# Nanobody variants against a winged helix-turn-helix protein

The surface covered by this nanobody ran from a loop, across neighbouring helices, to a set of β-strands, mixing hydrophobic side chains with serines and charged residues. It belonged to a winged helix-turn-helix domain-containing protein from Bacillota. The structures and binding outcomes described here were all computed, not measured.

Target: MMNLNRNNTHIRRTPVPTDLLLNPHLSNDAKAAAAILYTYDDSRWSLAEMAAGLHTTEEKLSEIFSVLNEWGYLNIHFEDGVSVLMLL

Starting nanobody: EVQLVESGGGLVQPGGSLTLSCAASGFTFNPLFMAWYRQAPGKKRELVAGILTPRITEYMDSVKGRFTISRDNAKNSVYLQMNSLRAEDTAVYYCAAGVTFRLVPDYWGQGTLVTVSS

Here is the predicted structure of the unmutated complex.
């Protein structure tokens, strides 16, 4: 049995919902994009920069955001910003 | 240096139409989002429409069905098609752009005046 050291305080970690990671209707790129959004990072992002990091295109990334929004993983409201919601 | 330049404002009669354009320059990559805000005299600046992707847009309630935001990333431009204009749409319209998922604009244009009057 493998024992995982889950609380190493020297390594920053980002919790990502298990239901998102196991959702068979999401592509690997969609799961990766969502996990980046869970970092709570204020880093500047453009669609081009995120698409490059995921080895994809802006068009495909646009469809990924729409899919995440349809599943309720993203709440996109221009006055509240983007928030990531767990699918229950 | 990032610059946003609006154009297309003017005087129009109620029920008329205008197209606002905003050209962005100085970005290394396209901004994450672009938006139109407006400010009428004595009122605070308010979001009119925002666009993140062609499929993810948002409009203030009073302009839904009348205004359409669109974006051309090849030209670094955002547009606002305004139809069925009303007197209460009279304002200075500002183009805005941002680079964070907080969707708070980092850059603003100088504004273009839209007057809806008989």
């Amino acid at each position: 049995m493998m024992n995982l050291n889950r609380n190493n305080t020297h390594i920053r970690r980002t919790p990502v919902p298990t239901d998102l990671l196991l959702n068979p209707h999401l592509s690997n790129d969609a799961k990766a994009a969502a996990a980046i959004l869970y970092t709570y990072d204020d880093s500047r992002w453009s669609l081009a920069e995120m698409a490059a990091g995921l080895h994809t295109t802006e068009e495909k990334l646009s469809e990924i955001f729409s899919v995440l929004n349809e599943w309720g993983y993203l709440n996109i409201h221009f006055e509240d910003g983007v928030s990531v919601l767990m699918l229950l | 240096e990032v610059q946003l330049v609006e154009s297309g404002g003017g005087l129009v009669q109620p029920g008329g139409s205008l197209t606002l354009s905003c050209a962005a320059s100085g970005f290394t990559f396209n901004p994450l989002f672009m938006a139109w805000y407006r400010q009428a005299p004595g009122k605070k600046r308010e979001l009119v429409a925002g666009i993140l992707t062609p499929r993810i847009t948002e409009y203030m309630d009073s302009v839904k069905g009348r205004f359409t935001i669109s974006r051309d990333n090849a030209k670094n431009s955002v547009y606002l098609q305004m139809n069925s204009l009303r007197a209460e749409d009279t304002a200075v319209y500002y183009c805005a752009a941002g680079v964070t998922f907080r969707l708070v604009p980092d850059y603003w244009g100088q504004g273009t005046l839209v007057t809806v009057s008989s």

Numbering is sequential along each chain and follows no antibody scheme. At the start, CDR1 lay near target Leu47 and Ala48, CDR2 stretched from the target's Ser62 helix to its Phe78 strand, and CDR3 met the loop around target Arg44. Each candidate was made from, and compared with, the working design, meaning the best one so far.

## 1. G50V/T53V

G50V/T53V in CDR2 increased predicted affinity and gave the new working design. Binder Gly50 had only grazed target Phe78, whereas valine rested against both Ile76 and Phe78. Binder Val53 kept threonine's contact with target Ser62 and added Phe65. Both mutations brought nonpolar surface to hydrophobic partners, so either could have been responsible.

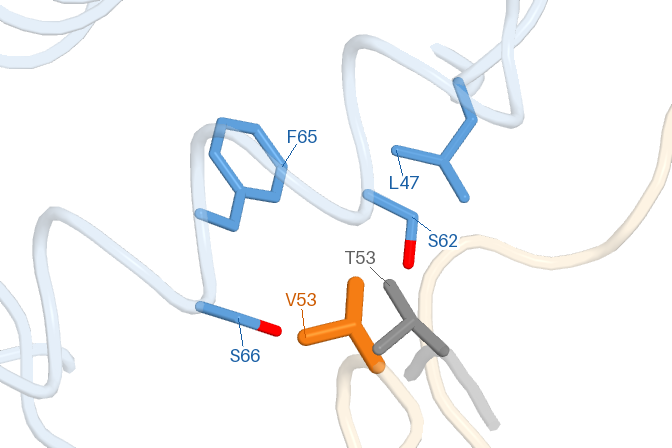
T53V is shown with the old side chain in gray, the new one in orange, and target Leu47, Ser62, Phe65 and Ser66 in blue. Each close-up shows one of several predicted models, with close polar atoms joined by dashes; the description keeps to bonds found in a majority of the models.

## 2. L52Y/P54Q/R102N

Predicted affinity decreased sharply with L52Y/P54Q/R102N. In CDR2, Leu52 had lightly touched target Ile76 and Leu85, and Pro54 had brushed Ser62; CDR3 Arg102 had leaned on target Asp42. The candidate could not be placed reliably, so crowding by tyrosine and loss of proline's rigidity remained guesses.

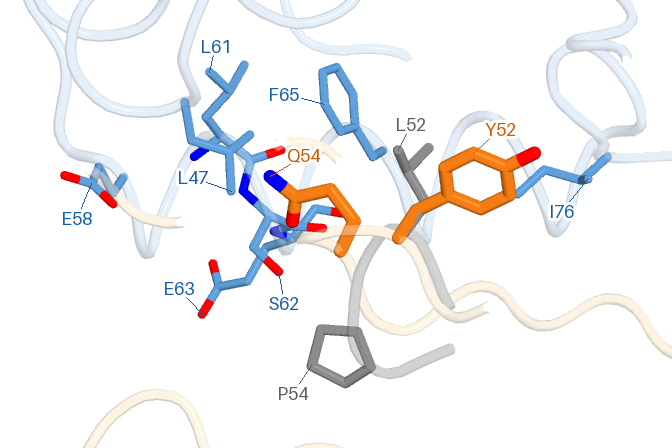
P54Q and L52Y are laid onto the earlier design's pose, near target Leu47, Ser62, Phe65 and Ile76.

## 3. F29T/I56W

F29T/I56W decreased predicted affinity. In CDR1, the smaller Thr29 kept little of phenylalanine's contact with target Ala48. In CDR2, Trp56 retained target Asn69, Leu74 and Ile76 and reached Asn75 and Leu85, but gave up Phe65. Either loss may have outweighed the wider reach of the indole.

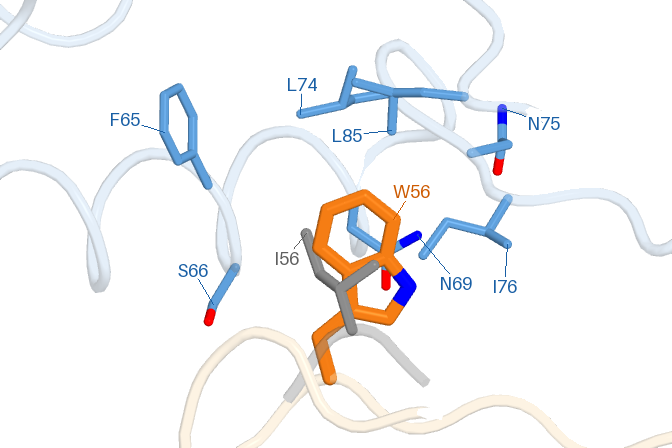
I56W is drawn among target Phe65, Asn69, Leu74, Asn75, Ile76 and Leu85.

## 4. N30L/I56W

With N30L/I56W, predicted affinity decreased, and no dependable model of the complex emerged. CDR1 Asn30 had only skimmed target Ser46 and Glu58, while binder Ile56 had nestled among target Phe65, Asn69, Leu74 and Ile76. Its presence in both this candidate and the previous one cast suspicion on the bulky tryptophan, although neither tested it alone.

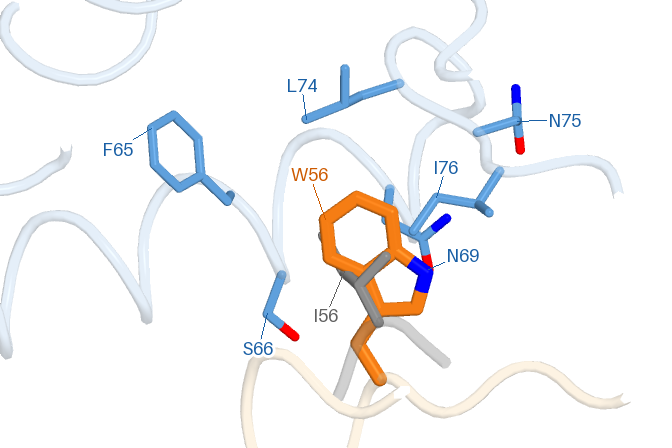
I56W appears beside target Phe65, Ser66, Asn69, Leu74, Asn75 and Ile76.

## 5. L103E

The single CDR3 mutation L103E decreased predicted affinity. Leucine had covered target Ile76, Ser83 and Leu85, whereas glutamate lay against Val82 and Val84. Binder Phe101 also lost target Trp45, and binder Arg102 lost target Asp42. A carboxylate probably suited these largely hydrophobic strands poorly and displaced the surrounding loop.

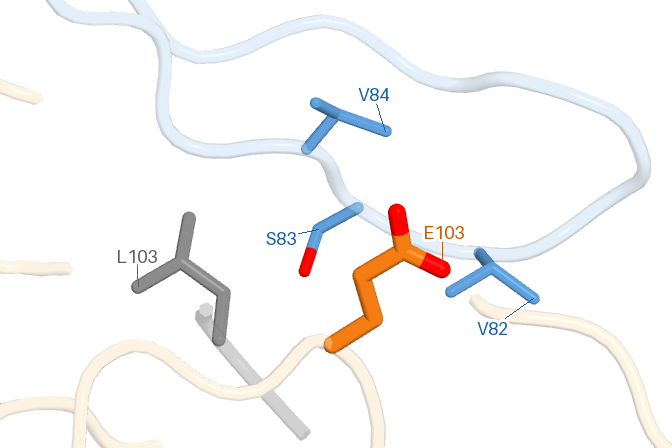
L103E is shown by target Val82, Ser83 and Val84, with the old binder laid onto the new pose.

## 6. V50G/T100L/L103S

Combining V50G/T100L/L103S brought a decrease in predicted affinity. Binder Leu100 met target Arg44 just as threonine had. On the target strands, however, binder Gly50 retained only a faint contact with Phe78, and binder Ser103 only a faint one with Ser83. Reduced hydrophobic cover was a plausible cause, though no single mutation could be blamed.

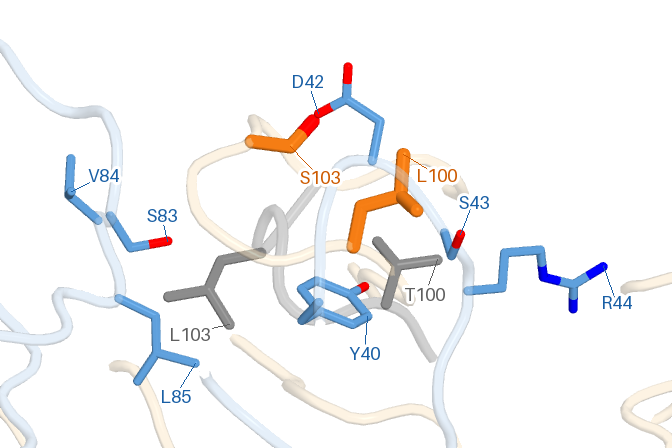
T100L and L103S are drawn with target Ser43, Arg44, Ser83, Val84 and Leu85.

## 7. V50G/T100R

Predicted affinity decreased for V50G/T100R. Binder Gly50 again gave up valine's packing against target Ile76 and Phe78. In CDR3, Arg100 met target Asp42 and Ser43 in place of Arg44, and elsewhere the salt bridge from binder Arg55 to target Glu70 disappeared. Bringing arginine near an aspartate was apparently insufficient to offset the other changes.

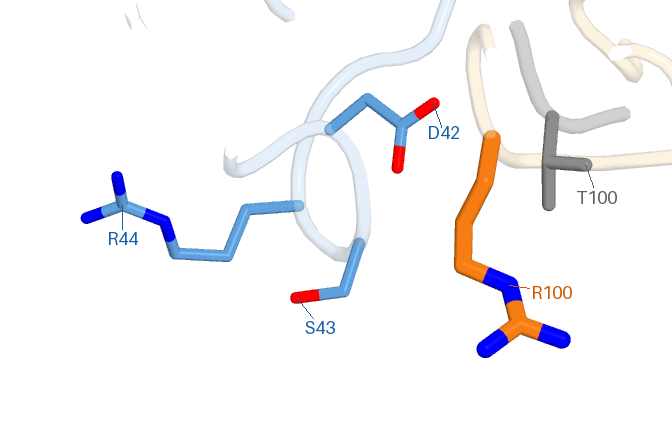
T100R appears alongside target Asp42, Ser43 and Arg44.

## 8. N30Q/F101R

N30Q/F101R produced a large decrease in predicted affinity and left the binding geometry uncertain. Binder Asn30 had been peripheral, but CDR3 Phe101 had sat among target Leu37, Trp45, Met50, Phe65 and Leu85. Burying a charge in such a hydrophobic pocket is costly, which made F101R the likelier cause.

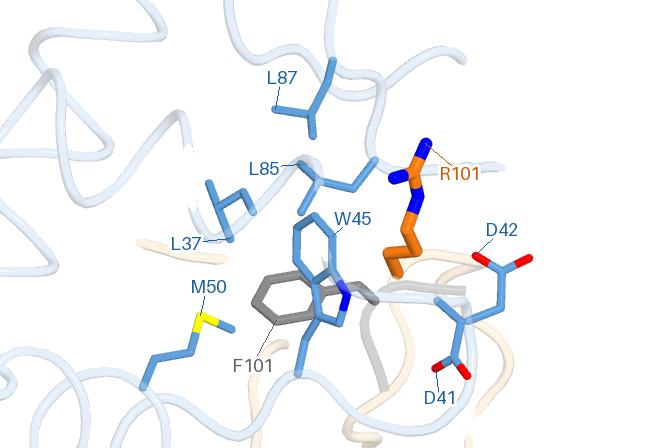
F101R is shown with target Leu37, Asp41, Asp42, Trp45, Met50 and Leu85.

## 9. N30T/R102G

N30T/R102G left predicted affinity essentially unchanged, and the working design was kept. Binder Thr30 formed a hydrogen bond with target Glu58, which asparagine had hardly reached. Binder Gly102 lost arginine's contact with target Asp42, and binder Phe29 came away from target Ala48. These effects may have cancelled, or each may have mattered little.

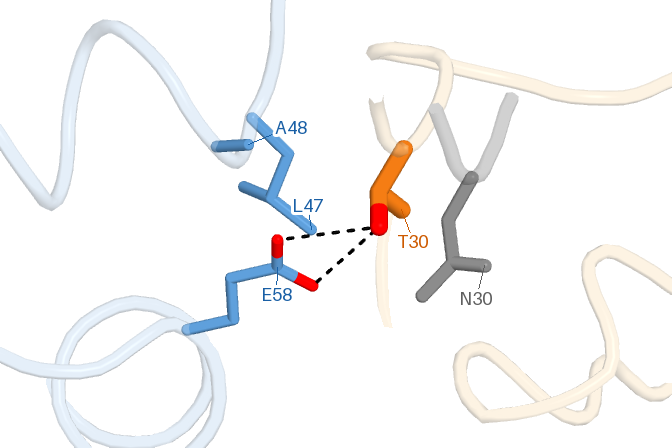
N30T is drawn near target Leu47, Ala48 and Glu58.

## 10. V50L/V53I

Predicted affinity held about level with V50L/V53I, which was not carried forward. Binder Leu50 touched target Ile76 and Phe78 as valine had, and binder Ile53 added target Ser66 to Ser62 and Phe65. Binder Thr100 meanwhile lost target Arg44. There seemed to be room for larger aliphatic groups in CDR2, without a net benefit.

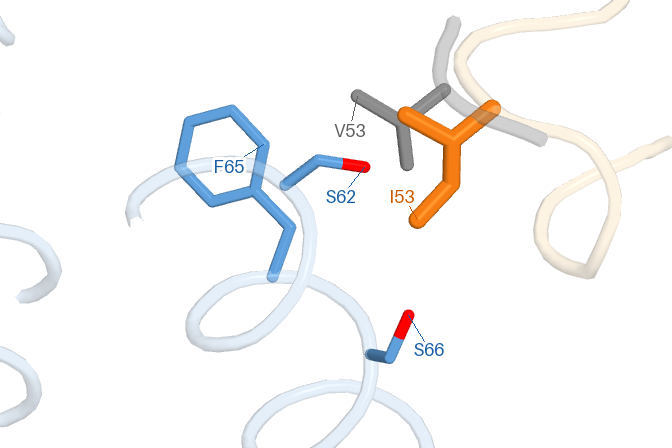
V53I appears with target Ser62, Phe65 and Ser66.

## 11. V50G/E58D/R102T

V50G/E58D/R102T increased predicted affinity, and all three mutations entered the working design. CDR2 Asp58 kept glutamate's contacts with target Ile76, His77 and Phe78 and added a hydrogen bond to the Phe78 backbone. Binder Thr102 traded target Asp42 for Arg44 and a main-chain hydrogen bond with Ser43. Binder Phe29 also shifted from target Ala48 to Leu47, Glu58 and Glu59.

The shorter side chains may have allowed closer backbone approach, though their contributions were not separated. Gly50 made only glancing contacts, so valine there was dispensable in this setting.

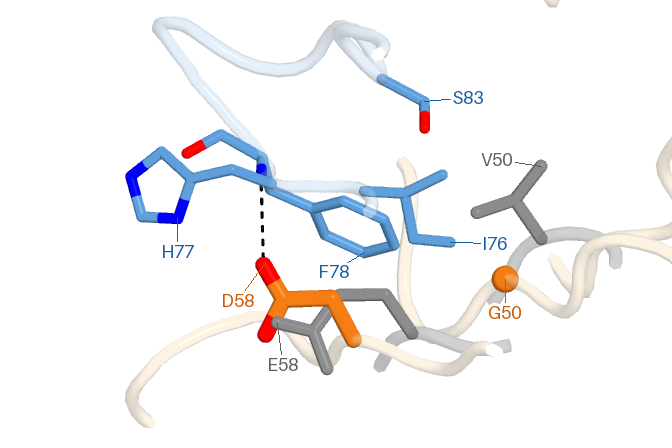
E58D and V50G are shown against target Ile76, His77, Phe78 and Ser83.

## 12. L32A/F33R

The CDR1 pair L32A/F33R decreased predicted affinity greatly. Binder Leu32 had rested on target Leu47, and binder Phe33 on target Ser83. Trimming one hydrophobic side chain and replacing its neighbour with a charged one could each have done harm, but the model was too uncertain to distinguish them.

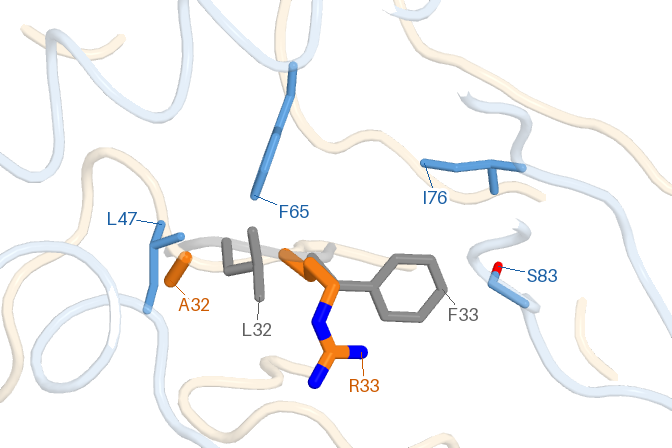
F33R and L32A are drawn with target Leu47, Phe65, Ile76 and Ser83.

## 13. L52W

On its own, L52W caused a steep decrease in predicted affinity. The CDR2 tryptophan kept leucine's contact with target Ile76 and added Phe78. In CDR1, however, Phe29 slid from target Leu47 and Glu59 toward Ala48, and Phe33 lost target Ser83. The large ring probably found room at the neighbouring loop's expense.

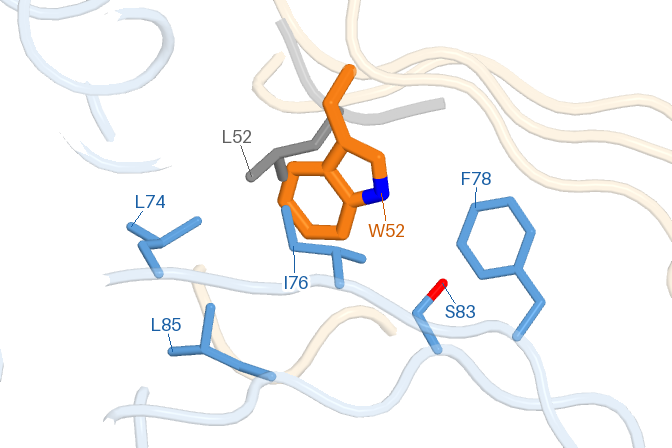
L52W appears among target Leu74, Ile76, Phe78, Ser83 and Leu85.

## 14. D58S

Predicted affinity increased with D58S, which became part of the working design. Binder Ser58 still touched target Ile76 and Phe78 but lost His77 and the hydrogen bond to the Phe78 backbone, while binder Val53 regained target Phe65. The contacts did not clearly explain the gain; a lower cost of desolvating neutral serine was one possibility.

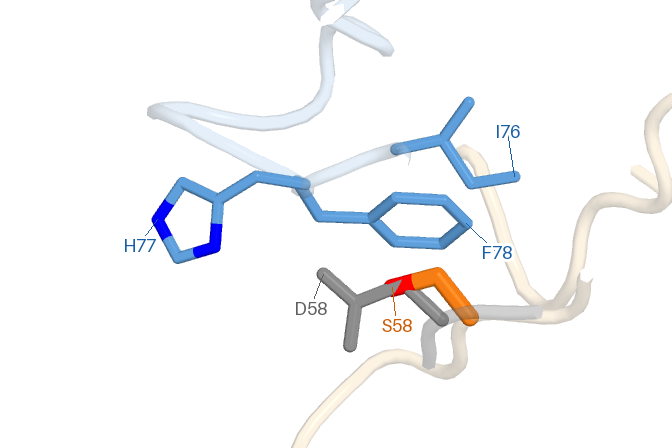
D58S is shown beside target Ile76, His77 and Phe78.

## 15. F29H/T102V

F29H/T102V led to a decrease in predicted affinity. Binder Phe29 had spanned target Leu47, Glu58, Glu59 and Ser62; histidine hydrogen-bonded to Glu58 but otherwise reached only Ala48. Binder Val102 preserved the main-chain bond to target Ser43 with less packing, and binder Phe101 lost target Ser46 and Leu47. The new polar contact seemingly did not repay the lost coverage.

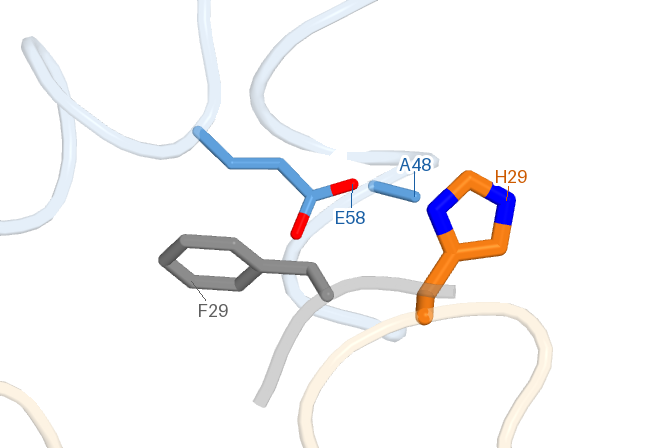
F29H is drawn by target Ala48 and Glu58, with the old binder laid onto the new pose.

## 16. F33Y/S58D

F33Y/S58D increased predicted affinity and was carried forward. CDR1 Tyr33 stayed against target Ser83 and now hydrogen-bonded to it, while binder Asp58 recovered target His77 and the bond to the Phe78 backbone. This design differed from candidate 11 only by F33Y, yet surpassed the design that had replaced it. That pointed to a benefit from tyrosine, presumably through its hydroxyl.

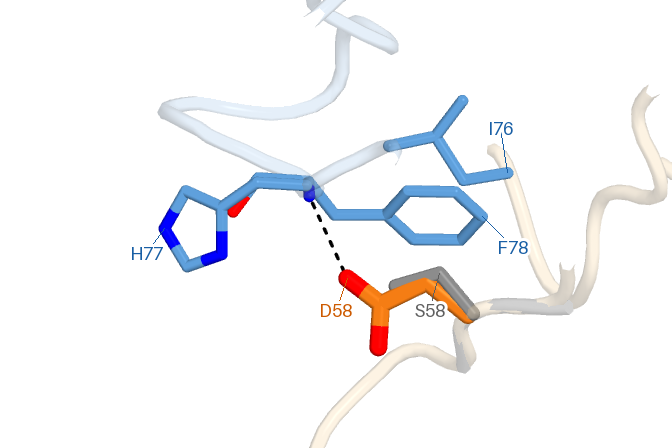
S58D appears next to target Ile76, His77 and Phe78.

## 17. I51V/Y59P/F101Y

With I51V/Y59P/F101Y, predicted affinity decreased drastically, and the binder's placement was unreliable. CDR2 Ile51 and Tyr59 had scarcely met the target, whereas binder Phe101 had filled the hydrophobic pocket and made main-chain hydrogen bonds with target Ser43 and Trp45. A buried hydroxyl or a proline distorting the binder's backbone could each account for the result.

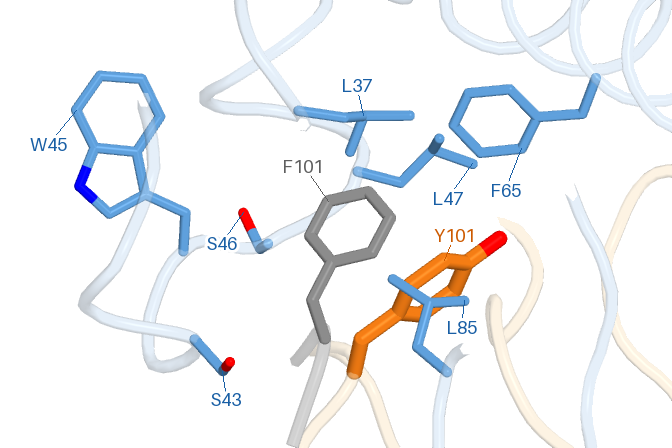
F101Y is laid onto the earlier design's pose, among target Leu37, Ser43, Trp45, Phe65 and Leu85.

## 18. T100G

T100G decreased predicted affinity by a wide margin. CDR3 Thr100 had lain against target Arg44 and Trp45, while glycine merely brushed Trp45 and Ser46. Binder Phe29 also lost target Leu47, Glu59 and Ser62. Besides removing direct contact, glycine may have loosened the loop that presented binder Phe101.

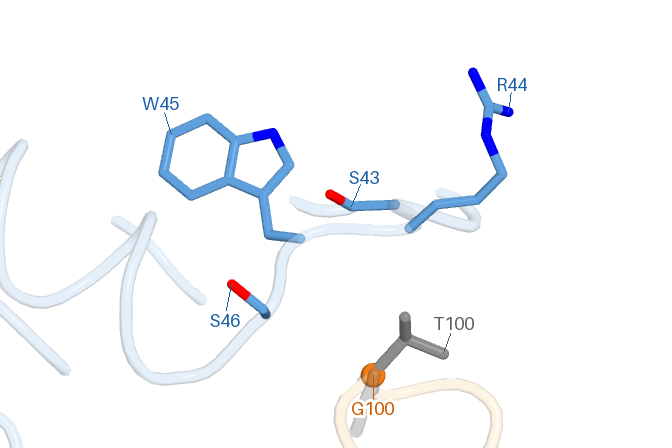
T100G is shown with target Ser43, Arg44, Trp45 and Ser46.

## The best design and what the target favored

Candidate 16 was the best overall, with a predicted affinity far above that of the start. Its net mutations were F33Y/T53V/E58D/R102T.

Final nanobody: EVQLVESGGGLVQPGGSLTLSCAASGFTFNPLYMAWYRQAPGKKRELVAGILVPRITDYMDSVKGRFTISRDNAKNSVYLQMNSLRAEDTAVYYCAAGVTFTLVPDYWGQGTLVTVSS

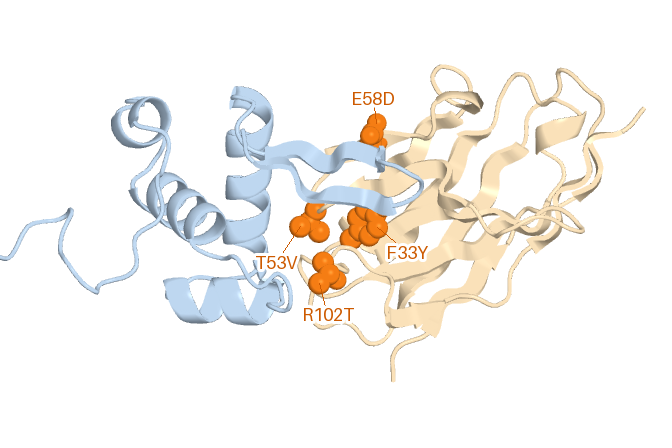
The whole final complex is shown with the target in pale blue, the binder in pale orange, and side chains that differ from the start as orange spheres.

In CDR3, the predictions favored phenylalanine at 101, seated in the pocket of target Leu37, Trp45, Met50, Phe65 and Leu85. Threonines flanked it, with Thr100 the better supported, and main-chain hydrogen bonds tied this stretch to target Ser43 and Trp45. A hydrophobic leucine at binder position 103 covered the adjacent target strand.

In CDR1, they favored nonpolar Phe29 and Leu32 over target Leu47, and at 33 an aromatic able to hydrogen-bond with target Ser83. In CDR2, modest aliphatic side chains at 52, 53 and 56 suited the patch around target Phe65, Leu74 and Ile76. Binder position 58 accepted a short polar residue, either aspartate or serine, and position 50 needed no side chain in the final setting.

The predictions disfavored tryptophan at binder position 52, glycine at 100 and glutamate at 103, each tested alone. Combined mutations also argued, less directly, against arginine at 33, tryptophan at 56, and a charge or hydroxyl at 101. Overall, they favored hydrophobic side chains sized to their sites, with polar groups placed where the target offered a hydrogen-bond partner.